The binder covers a patch of short helices and connecting loops on the alpha subunit of a cyanobacterial phycocyanobilin lyase. The patch has a largely nonpolar center, with charged side chains, mostly acidic, around it. The binder is an antibody Fv with a heavy chain (HC) and a light chain (LC), each numbered sequentially. All structures here are predictions, and every outcome is computed from them rather than measured.

Target: MIEPFVEHFVPKVQFAAARALYQLTENPMYGERLVKGLQEKTLQVRRSALMDLGAIGYLEAVDAIAKTLAENSLKLIALKGILEHHLTKRSLTQELDNDLVHLMNLMDSLL

Starting design: VH: QVQLQESGPGLVAPSQSLSITCTVSGFSLTDNFVNWVRQPPGKGLEWLGMILPGGRTSYNSALKSRLSISKDNSKSQVFLKMNSLHTDDTARYYCARQPDVAMDYWGQGTTLTVSS VL: DIVLTQSPASLSASVGETVTITCRASGNLYNILAWYQQKQGKSPQLLVYYASKLFDGVPSRFSGSGSGTQYSLKINSLQPDDFGSYYCQHQYGYTWTFGGGTKLEIK

Structure prediction before any mutation:
């Protein structure tokens, strides 16, 4: 039997730790912690999660980024950061997978 | 509270396909990773793959061409499919919950025998 | 591409002894390492995560330690219920890796 460990910490400190750990380990669990920040009721927390997800290039977050209640300009910055992260890692002419095409369509929808 | 239970066919002929269902309760598939692990008789644990809260999957590279993991969040079910079965696929198959960096709850496992 | 090497592969010990099982990694694990116990005919059970954090309900005679590429599971005052197999595990990116296991037998 496991009790849920939902703690009410200062979210900015918790998310900075998740960002750093994702960058060190590439473990998607830390990316998913930042995705949960997009559902927080405080706008400043949602803005910080957008910035962190864009900075780490967490591709799994793109739908949550598009849906969160925040400025479209910040969503576009985050999605652009994710796109640039993945374009830098691969040859553009070799393969564009469905995830990157979906990301580009989400960016178009926010303009 | 947290429970996972695998159900599968038990016995399958070579070259056919396996489908195993993991039914979960006490937690949400939208908040947790679920992993598939197998164990051949008398041998160690082998990770097969996982499904993320958002539905993306990752697989053991040696088995990737034969594996497919999917889920139905509303039914609290995760599915493992494996094609082109071989006798070496005989094993006990487990699903396990991952709320953080470890697999904290495991199902009982279901035994698959691949026999001609 | 992380490889986990457990040692020893098997171990015999008496009730009351203290035993140590090691897990060596081919690269830095950043303490993202778990230990599991599997008794004969049962599912694996989580003992330790984050290298040293004891999972709920696990007796305090179990402890994990280590950092970087070298990790250990220690069992103080071995009980008859402790024999079985022990596995270390790491997650790097989207991939999980198990160690080969250590079989603990009671003399």
């Amino acid at each position: 039997m496991i009790e849920p460990f939902v703690e009410h910490f200062v979210p900015k400190v918790q998310f900075a730790a998740a960002r750093a750990l994702y960058q060190l380990t590439e473990n998607p669990m830390y990316g998913e912690r930042l995705v949960k920040g997009l559902q927080e009721k405080t706008l400043q927390v949602r803005r910080s999660a957008l910035m962190d997800l864009g900075a780490i290039g967490y591709l799994e977050a793109v739908d949550a980024i598009a849906k969160t209640l925040a400025e479209n300009s910040l969503k576009l910055i985050a999605l652009k950061g994710i796109l640039e992260h993945h374009l830098t890692k691969r040859s553009l002419t070799q393969e564009l997978d469905n995830d990157l095409v979906h990301l580009m369509n989400l960016m178009d929808s926010l303009l | 509270q947290v429970q996972l239970q695998e159900s599968g066919p038990g016995l399958v002929a070579p070259s056919q396909s396996l489908s195993i269902t993991c039914t979960v309760s006490g937690f949400s598939l939208t908040d947790n990773f679920v992993n598939w692990v197998r164990q051949p008789p008398g041998k160690g644990l082998e990770w097969l793959g996982m499904i993320l809260p958002g539905g993306r999957t990752s697989y053991n590279s040696a088995l990737k061409s034969r594996l497919s993991i999917s889920k139905d969040n509303s039914k609290s079910q995760v599915f493992l499919k494996m094609n082109s079965l071989h006798t070496d696929d005989t094993a006990r198959y487990y699903c396990a919950r991952q709320p953080d960096v470890a697999m904290d709850y495991w199902g009982q496992g279901t035994t698959l025998t691949v026999s001609s | 591409d992380i490889v986990l090497t457990q040692s020893p592969a098997s171990l015999s010990a008496s009730v009351g002894e203290t035993v140590t099982i090691t897990c060596r990694a081919s690269g830095n694990l950043y303490n993202i390492l778990a230990w599991y116990q599997q008794k004969q005919g049962k599912s694996p059970q989580l003992l330790v995560y984050y290298a040293s954090k004891l999972f709920d309900g696990v007796p305090s005679r179990f402890s994990g330690s280590g950092s970087g590429t070298q990790y250990s599971l220690k069992i103080n005052s071995l009980q008859p219920d402790d024999f079985g197999s022990y596995y270390c595990q790491h997650q790097y990116g989207y991939t999980w890796t198990f160690g080969g296991g250590t079989k603990l037998e009671i003399k």

Binder residues carry HC or LC; all others belong to the target. Initially, HC Phe33 rests on Pro28, Met29 and Glu32, while LC Tyr30 covers Leu24 and Thr25. Each variant is compared with the reference, the best design so far.

## HC 31 and LC 92

What do HC Asp31Trp and LC Tyr92Ser do to the starting design? The variant ranks about level with it, and neither swap is kept. The tryptophan lies against Lys36 and Gln39, where aspartate only grazed Lys36. The serine gives up a faint touch on Thr25, and LC Gly93 loses its backbone hydrogen bond to that residue. Gains and losses may cancel.

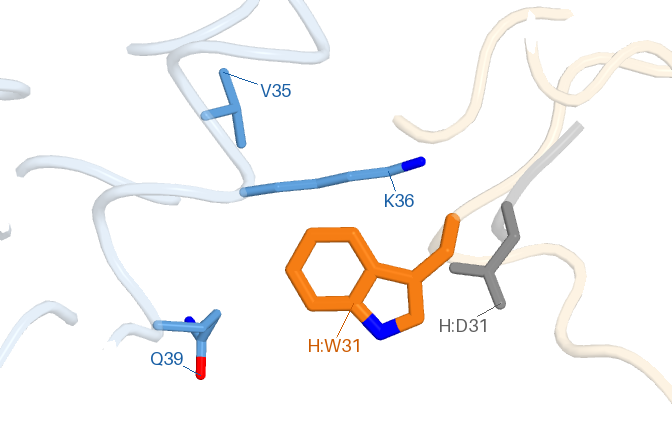
HC Asp31Trp near Val35, Lys36 and Gln39, with the old side chain gray, the new one orange and target residues blue. In every panel, a dashed line is a polar contact in that particular model; the text goes by what most predictions agree on, which may be fewer bonds.

## HC 33 and LC 32

How does the design fare with HC Phe33Tyr and LC Ile32Glu? It ranks far lower, and both are discarded. No reliable pose emerges, so there are no new contacts to read. Both original residues were packed against the target, the isoleucine on Thr25 and Tyr30. Burying a hydroxyl or a charge there could be costly.

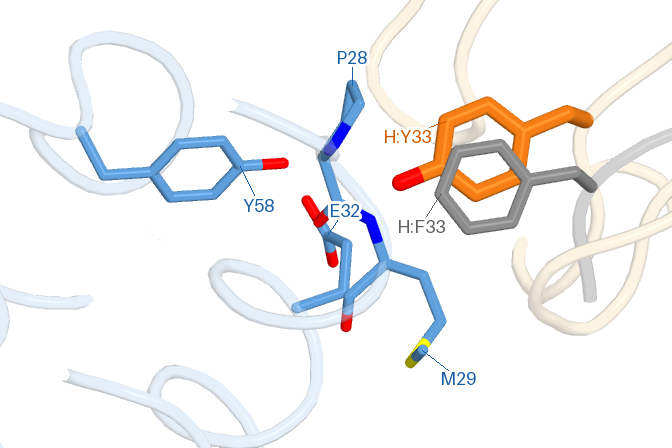
HC Phe33Tyr with Pro28, Met29, Glu32 and Tyr58.

## HC 32, HC 52 and LC 94

What follows from HC Asn32Ser, HC Leu52Trp and LC Tyr94Arg? This variant ranks higher and becomes the reference. HC Leu52 lay only against Glu60; the broader tryptophan also covers Pro28 and Glu32, and hydrogen-bonds to Glu32 and Tyr58. The arginine keeps the tyrosine's contact with Pro28, adding hydrogen bonds to Tyr22 and the Glu26 backbone. It also forms a salt bridge with Glu60, while HC Arg56 loses its own. HC 32 makes no steady contact either way, so the other swaps are the likelier contributors.

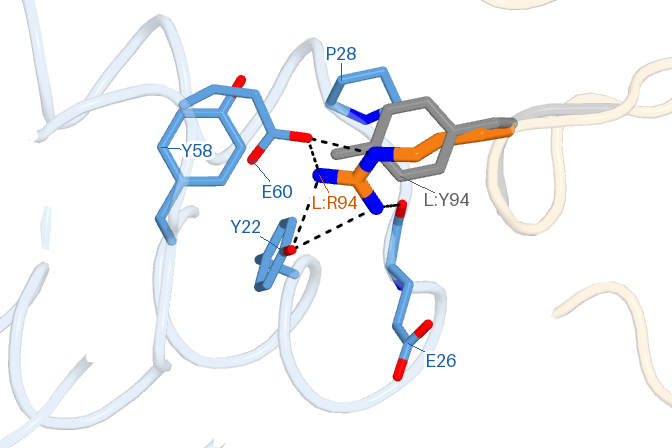
LC Tyr94Arg among Tyr22, Glu26, Pro28, Tyr58 and Glu60.

## HC 52 and LC 94

What happens when HC Trp52Leu and LC Arg94Tyr restore the original residues? The ranking falls, so tryptophan and arginine stay. Their hydrogen bonds and the arginine's salt bridge vanish, and LC Trp96 leaves Pro28, although HC Arg56 pairs with Glu60 again. Since HC Ser32 is still present, this supports the value of the pair without separating its members.

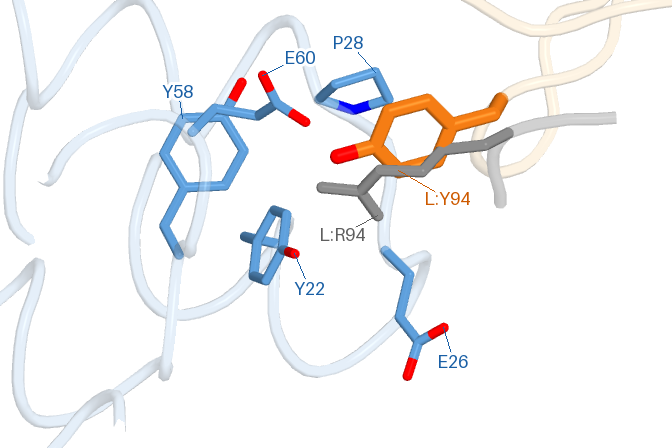
LC Arg94Tyr beside Tyr22, Glu26, Pro28, Tyr58 and Glu60.

## HC 33, HC 100 and LC 96

Where do HC Phe33Leu, HC Asp100Asn and LC Trp96Ala leave the design? Far below the reference, so none is retained. Leucine reaches Pro28 but not Met29 or Glu32, and alanine loses the tryptophan's contact with Pro28. Asparagine trades a salt bridge with Arg33 for packing on Met29. The pose shifts, and LC Arg94 loses its hydrogen bonds. Removing both aromatic rings plausibly leaves the center poorly supported.

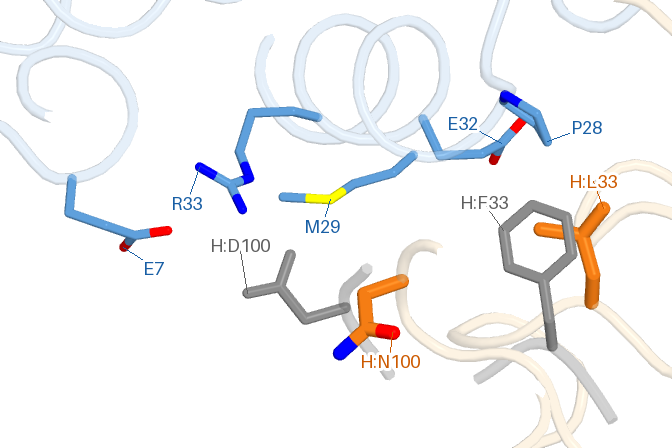
HC Phe33Leu and HC Asp100Asn with Glu7, Pro28, Met29, Glu32 and Arg33.

## HC 101, LC 30 and LC 91

How do HC Val101Phe, LC Tyr30Lys and LC Gln91His compare? Together they rank lower and are set aside. Valine touched Met29 and Tyr30; in a shifted pose, phenylalanine meets Thr25, Asn27 and Tyr30. Lysine pairs with Glu26 but abandons the packing on Leu24 and Thr25, and LC 91 loses its backbone hydrogen bond to Asn27. The new charge pairing may not repay these losses, though no single swap can be blamed.

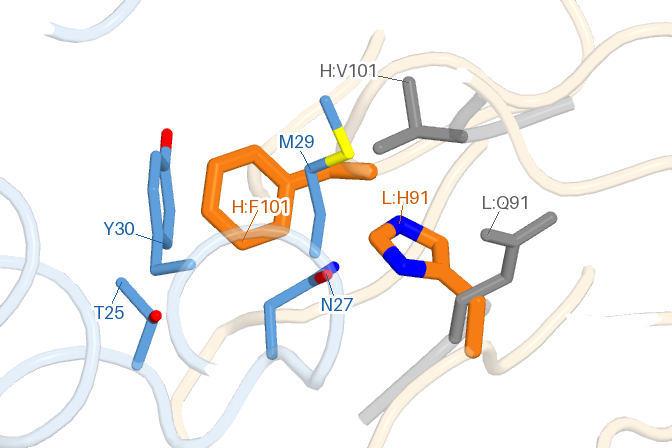
HC Val101Phe and LC Gln91His near Thr25, Asn27, Met29 and Tyr30.

## LC 29 and LC 93

What comes of LC Leu29His with LC Gly93Thr? The ranking hardly moves, and the reference stands. LC 29 has no lasting target contact before or after. Threonine replaces glycine's backbone hydrogen bond to Thr25 with light touches from Thr25 through Pro28, suggesting that this bond is dispensable here.

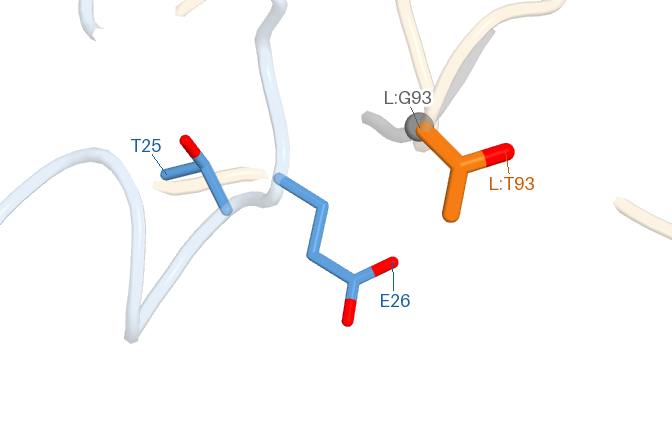
LC Gly93Thr next to Thr25 and Glu26.

## HC 100 and LC 29

What is the effect of HC Asp100Asn with LC Leu29Val? The variant ranks roughly even and is not adopted. Asparagine loses the Arg33 salt bridge and just brushes Met29, while LC 29 stays out of contact. The bridge seems to matter little, which points toward the lost rings in the earlier variant containing HC Asn100.

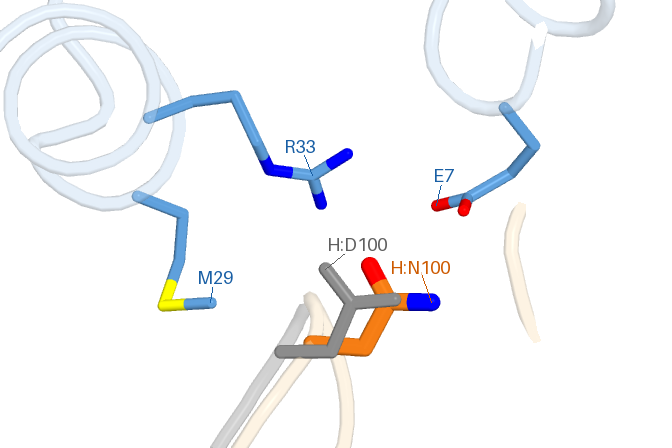
HC Asp100Asn with Glu7, Met29 and Arg33.

## HC 53 and LC 31

How does pairing HC Pro53Lys with LC Asn31His turn out? It ranks lower, and both are dropped. Lysine, like proline, only grazes Glu32. Histidine reaches Met1 and hydrogen-bonds to Glu3, where asparagine had no steady partner. However, the pose moves, and LC Arg94 and LC Trp96 both leave Pro28. Contact gained at the edge may not compensate for contact lost at the center.

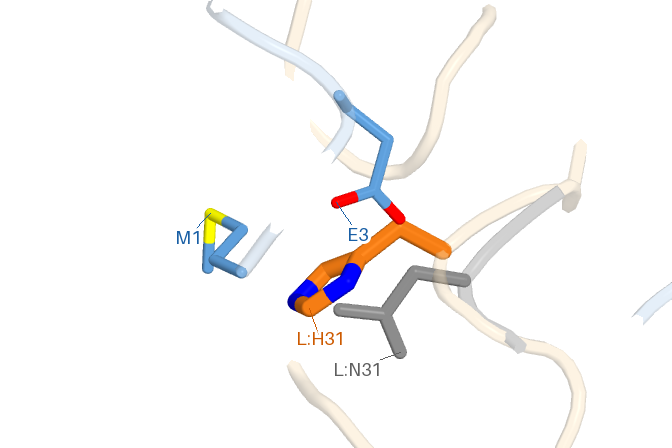
LC Asn31His beside Met1 and Glu3.

## HC 33 and LC 93

What about HC Phe33Glu with LC Gly93Ser? The result ranks far lower, and neither is carried forward. The prediction yields no dependable pose. Because LC 93 tolerated threonine, suspicion falls on the glutamate, which would replace a ring on Pro28 and Met29 with a negative charge near Glu32.

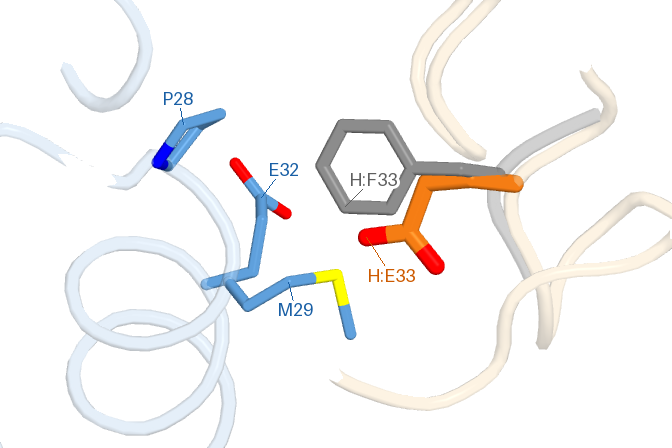
HC Phe33Glu, laid onto the reference pose, with Pro28, Met29 and Glu32.

## LC 31 and LC 32

What do LC Asn31Arg and LC Ile32Ser bring? A higher rank, making this the new reference. The long, positive arginine packs against Glu3 and forms a salt bridge that asparagine lacked. Serine only skims Thr25 and Tyr30, where isoleucine packed. LC Tyr50 gains contact with Val6 but loses its hydrogen bond to Tyr30. Matching the acidic rim is a plausible benefit, though the smaller serine may also help the loops settle.

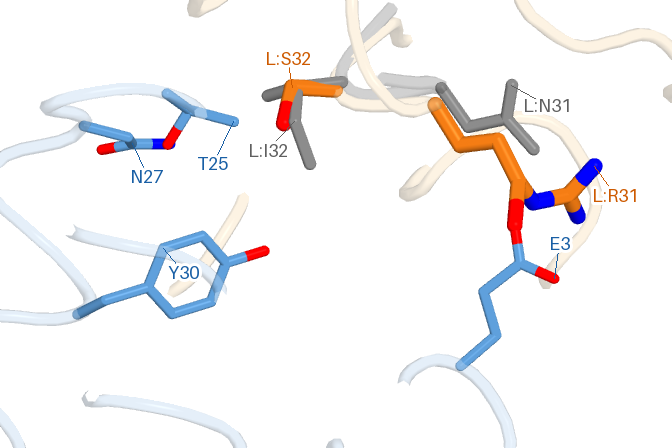
LC Ile32Ser and LC Asn31Arg with Glu3, Thr25, Asn27 and Tyr30.

## HC 99, HC 101 and LC 50

How do HC Pro99Ala, HC Val101Asp and LC Tyr50Thr fare? They rank below the reference and are not kept. Alanine exchanges a slight touch on Lys36 for one on Met29. Aspartate leaves valine's place near Met29, Tyr30 and Arg33 and only brushes Asn27. Threonine keeps the contact with Glu3 but misses Val6. New hydrogen bonds form to Asn27, yet apparently do not offset the reduced nonpolar cover.

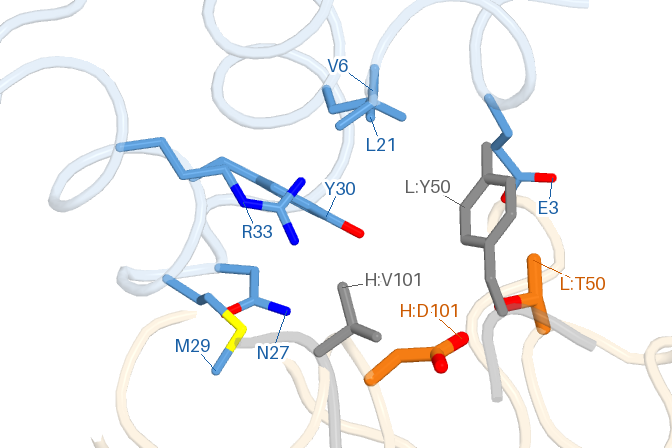
LC Tyr50Thr and HC Val101Asp with Glu3, Val6, Asn27, Met29, Tyr30 and Arg33.

## HC 33 and LC 30

What changes with HC Phe33Trp and LC Tyr30Gln? The design ranks lower, leaving the reference in place. Tryptophan meets the same residues as phenylalanine, so its extra bulk finds no new partner. Glutamine holds Leu24 but loses Thr25, and LC Tyr50 slips off Val6. Thinner LC packing could be responsible, as could a poorer fit of the larger ring.

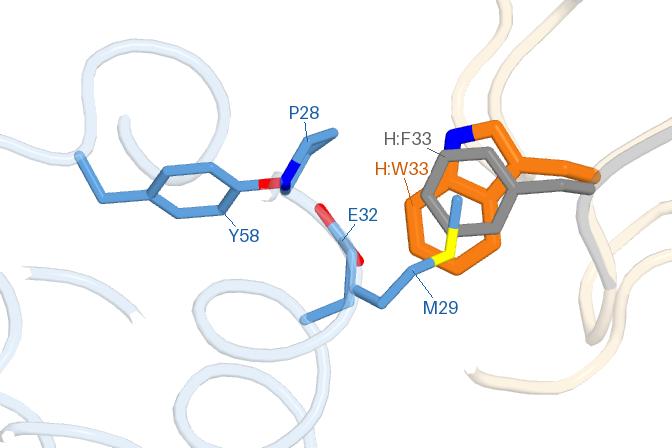
HC Phe33Trp against Pro28, Met29, Glu32 and Tyr58.

## HC 101 and LC 92

Where does HC Val101Phe land alongside LC Tyr92Arg? This combination ranks higher and takes over as the reference. Phenylalanine packs on Met29 and Tyr30, which valine now only grazed, and its ring suits these nonpolar surfaces. Arginine preserves the tyrosine's packing on Thr25 and adds a hydrogen bond to the Leu24 backbone. LC Tyr50 also packs on and hydrogen-bonds to Tyr30. The same phenylalanine appeared in a lower-ranking variant, so its value may depend on the surrounding residues.

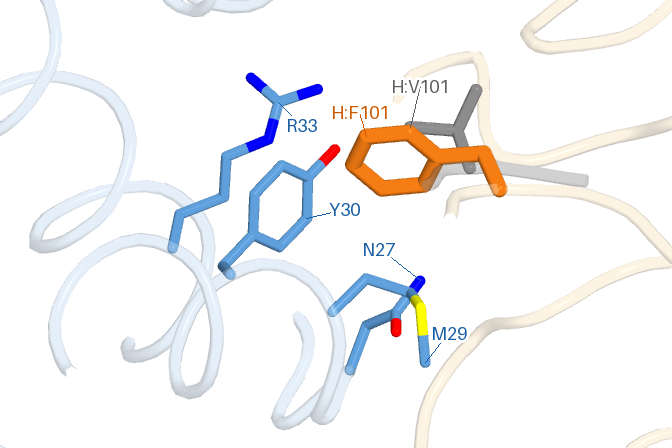
HC Val101Phe near Asn27, Met29, Tyr30 and Arg33.

## HC 53 and HC 101

What results from HC Pro53Asp and HC Phe101Tyr? The rank drops, and neither swap survives. Aspartate forms a salt bridge with Lys36 but sits close to the like charge of Glu32, which proline merely brushed. Tyrosine loses Tyr30 and keeps only a faint touch on Met29, perhaps because its hydroxyl fits poorly. Either repulsion or lost packing could account for the decline.

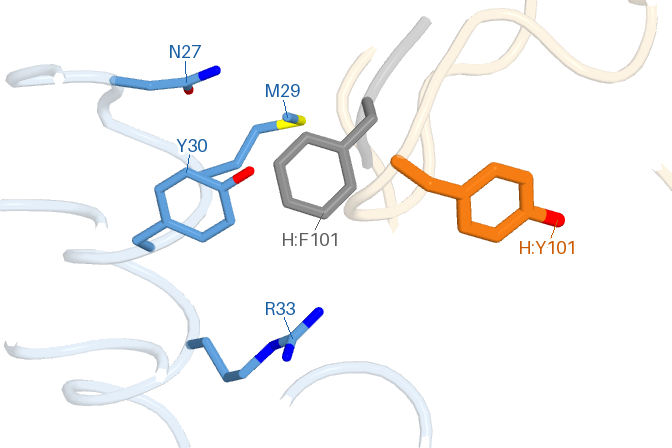
HC Phe101Tyr near Asn27, Met29, Tyr30 and Arg33.

## LC 30 and LC 91

How do LC Tyr30Phe and LC Gln91Arg perform? They rank lower, so the reference is unchanged. Phenylalanine still lies on Glu3, Leu24 and Thr25, and LC 91 retains its backbone hydrogen bond to Asn27. The contacts do not explain this outcome.

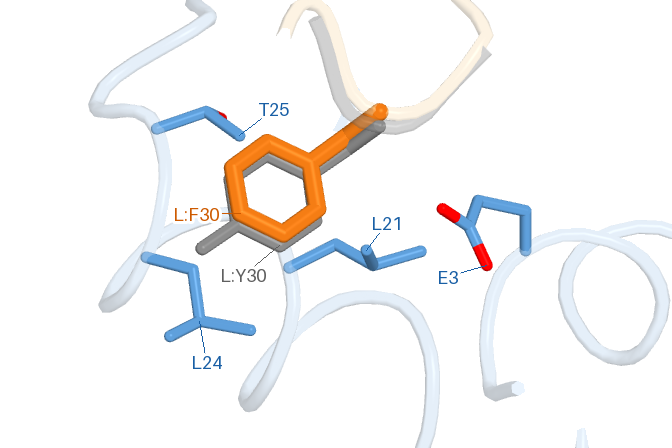
LC Tyr30Phe with Glu3, Leu21, Leu24 and Thr25.

## What this target wants

The best design ranks far higher than the start. It carries HC Asn32Ser, HC Leu52Trp and HC Val101Phe, together with LC Asn31Arg, LC Ile32Ser, LC Tyr92Arg and LC Tyr94Arg.

Final design: VH: QVQLQESGPGLVAPSQSLSITCTVSGFSLTDSFVNWVRQPPGKGLEWLGMIWPGGRTSYNSALKSRLSISKDNSKSQVFLKMNSLHTDDTARYYCARQPDFAMDYWGQGTTLTVSS VL: DIVLTQSPASLSASVGETVTITCRASGNLYRSLAWYQQKQGKSPQLLVYYASKLFDGVPSRFSGSGSGTQYSLKINSLQPDDFGSYYCQHQRGRTWTFGGGTKLEIK

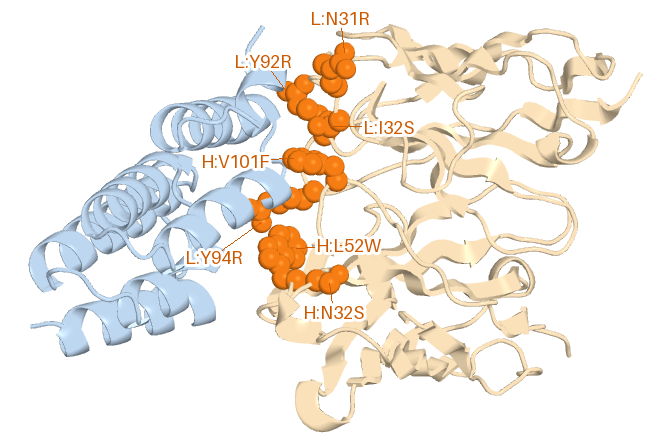
The whole final complex, with the target pale blue, the binder pale orange and side chains that differ from the start as orange spheres.

The predictions favor aromatic cover over Pro28, Met29 and Tyr30, supplied by HC Phe33, HC Trp52, HC Phe101 and LC Trp96. Alongside, LC Tyr30 covers Leu24 and Thr25, and LC Tyr50 covers Val6 and Tyr30. Every variant replacing HC Phe33 or LC Tyr30 ranks lower, although each includes other swaps.

Around this center, they favor long, positive side chains: LC Arg94 at Glu60 and Tyr22, HC Arg56 at Asp99, LC Arg31 at Glu3, LC Lys53 at Glu7 and LC Arg92 at the Leu24 backbone. LC 29, LC 93 and HC 100 appear more tolerant.

For predicted binding, avoid shrinking the central rings, adding polar groups at HC 33 or HC 101, and placing acids near Glu32. Replacing LC Gln91 or HC Pro53 also accompanies lower ranks. A new salt bridge at the edge appears to be a poor trade when packing at the center is lost.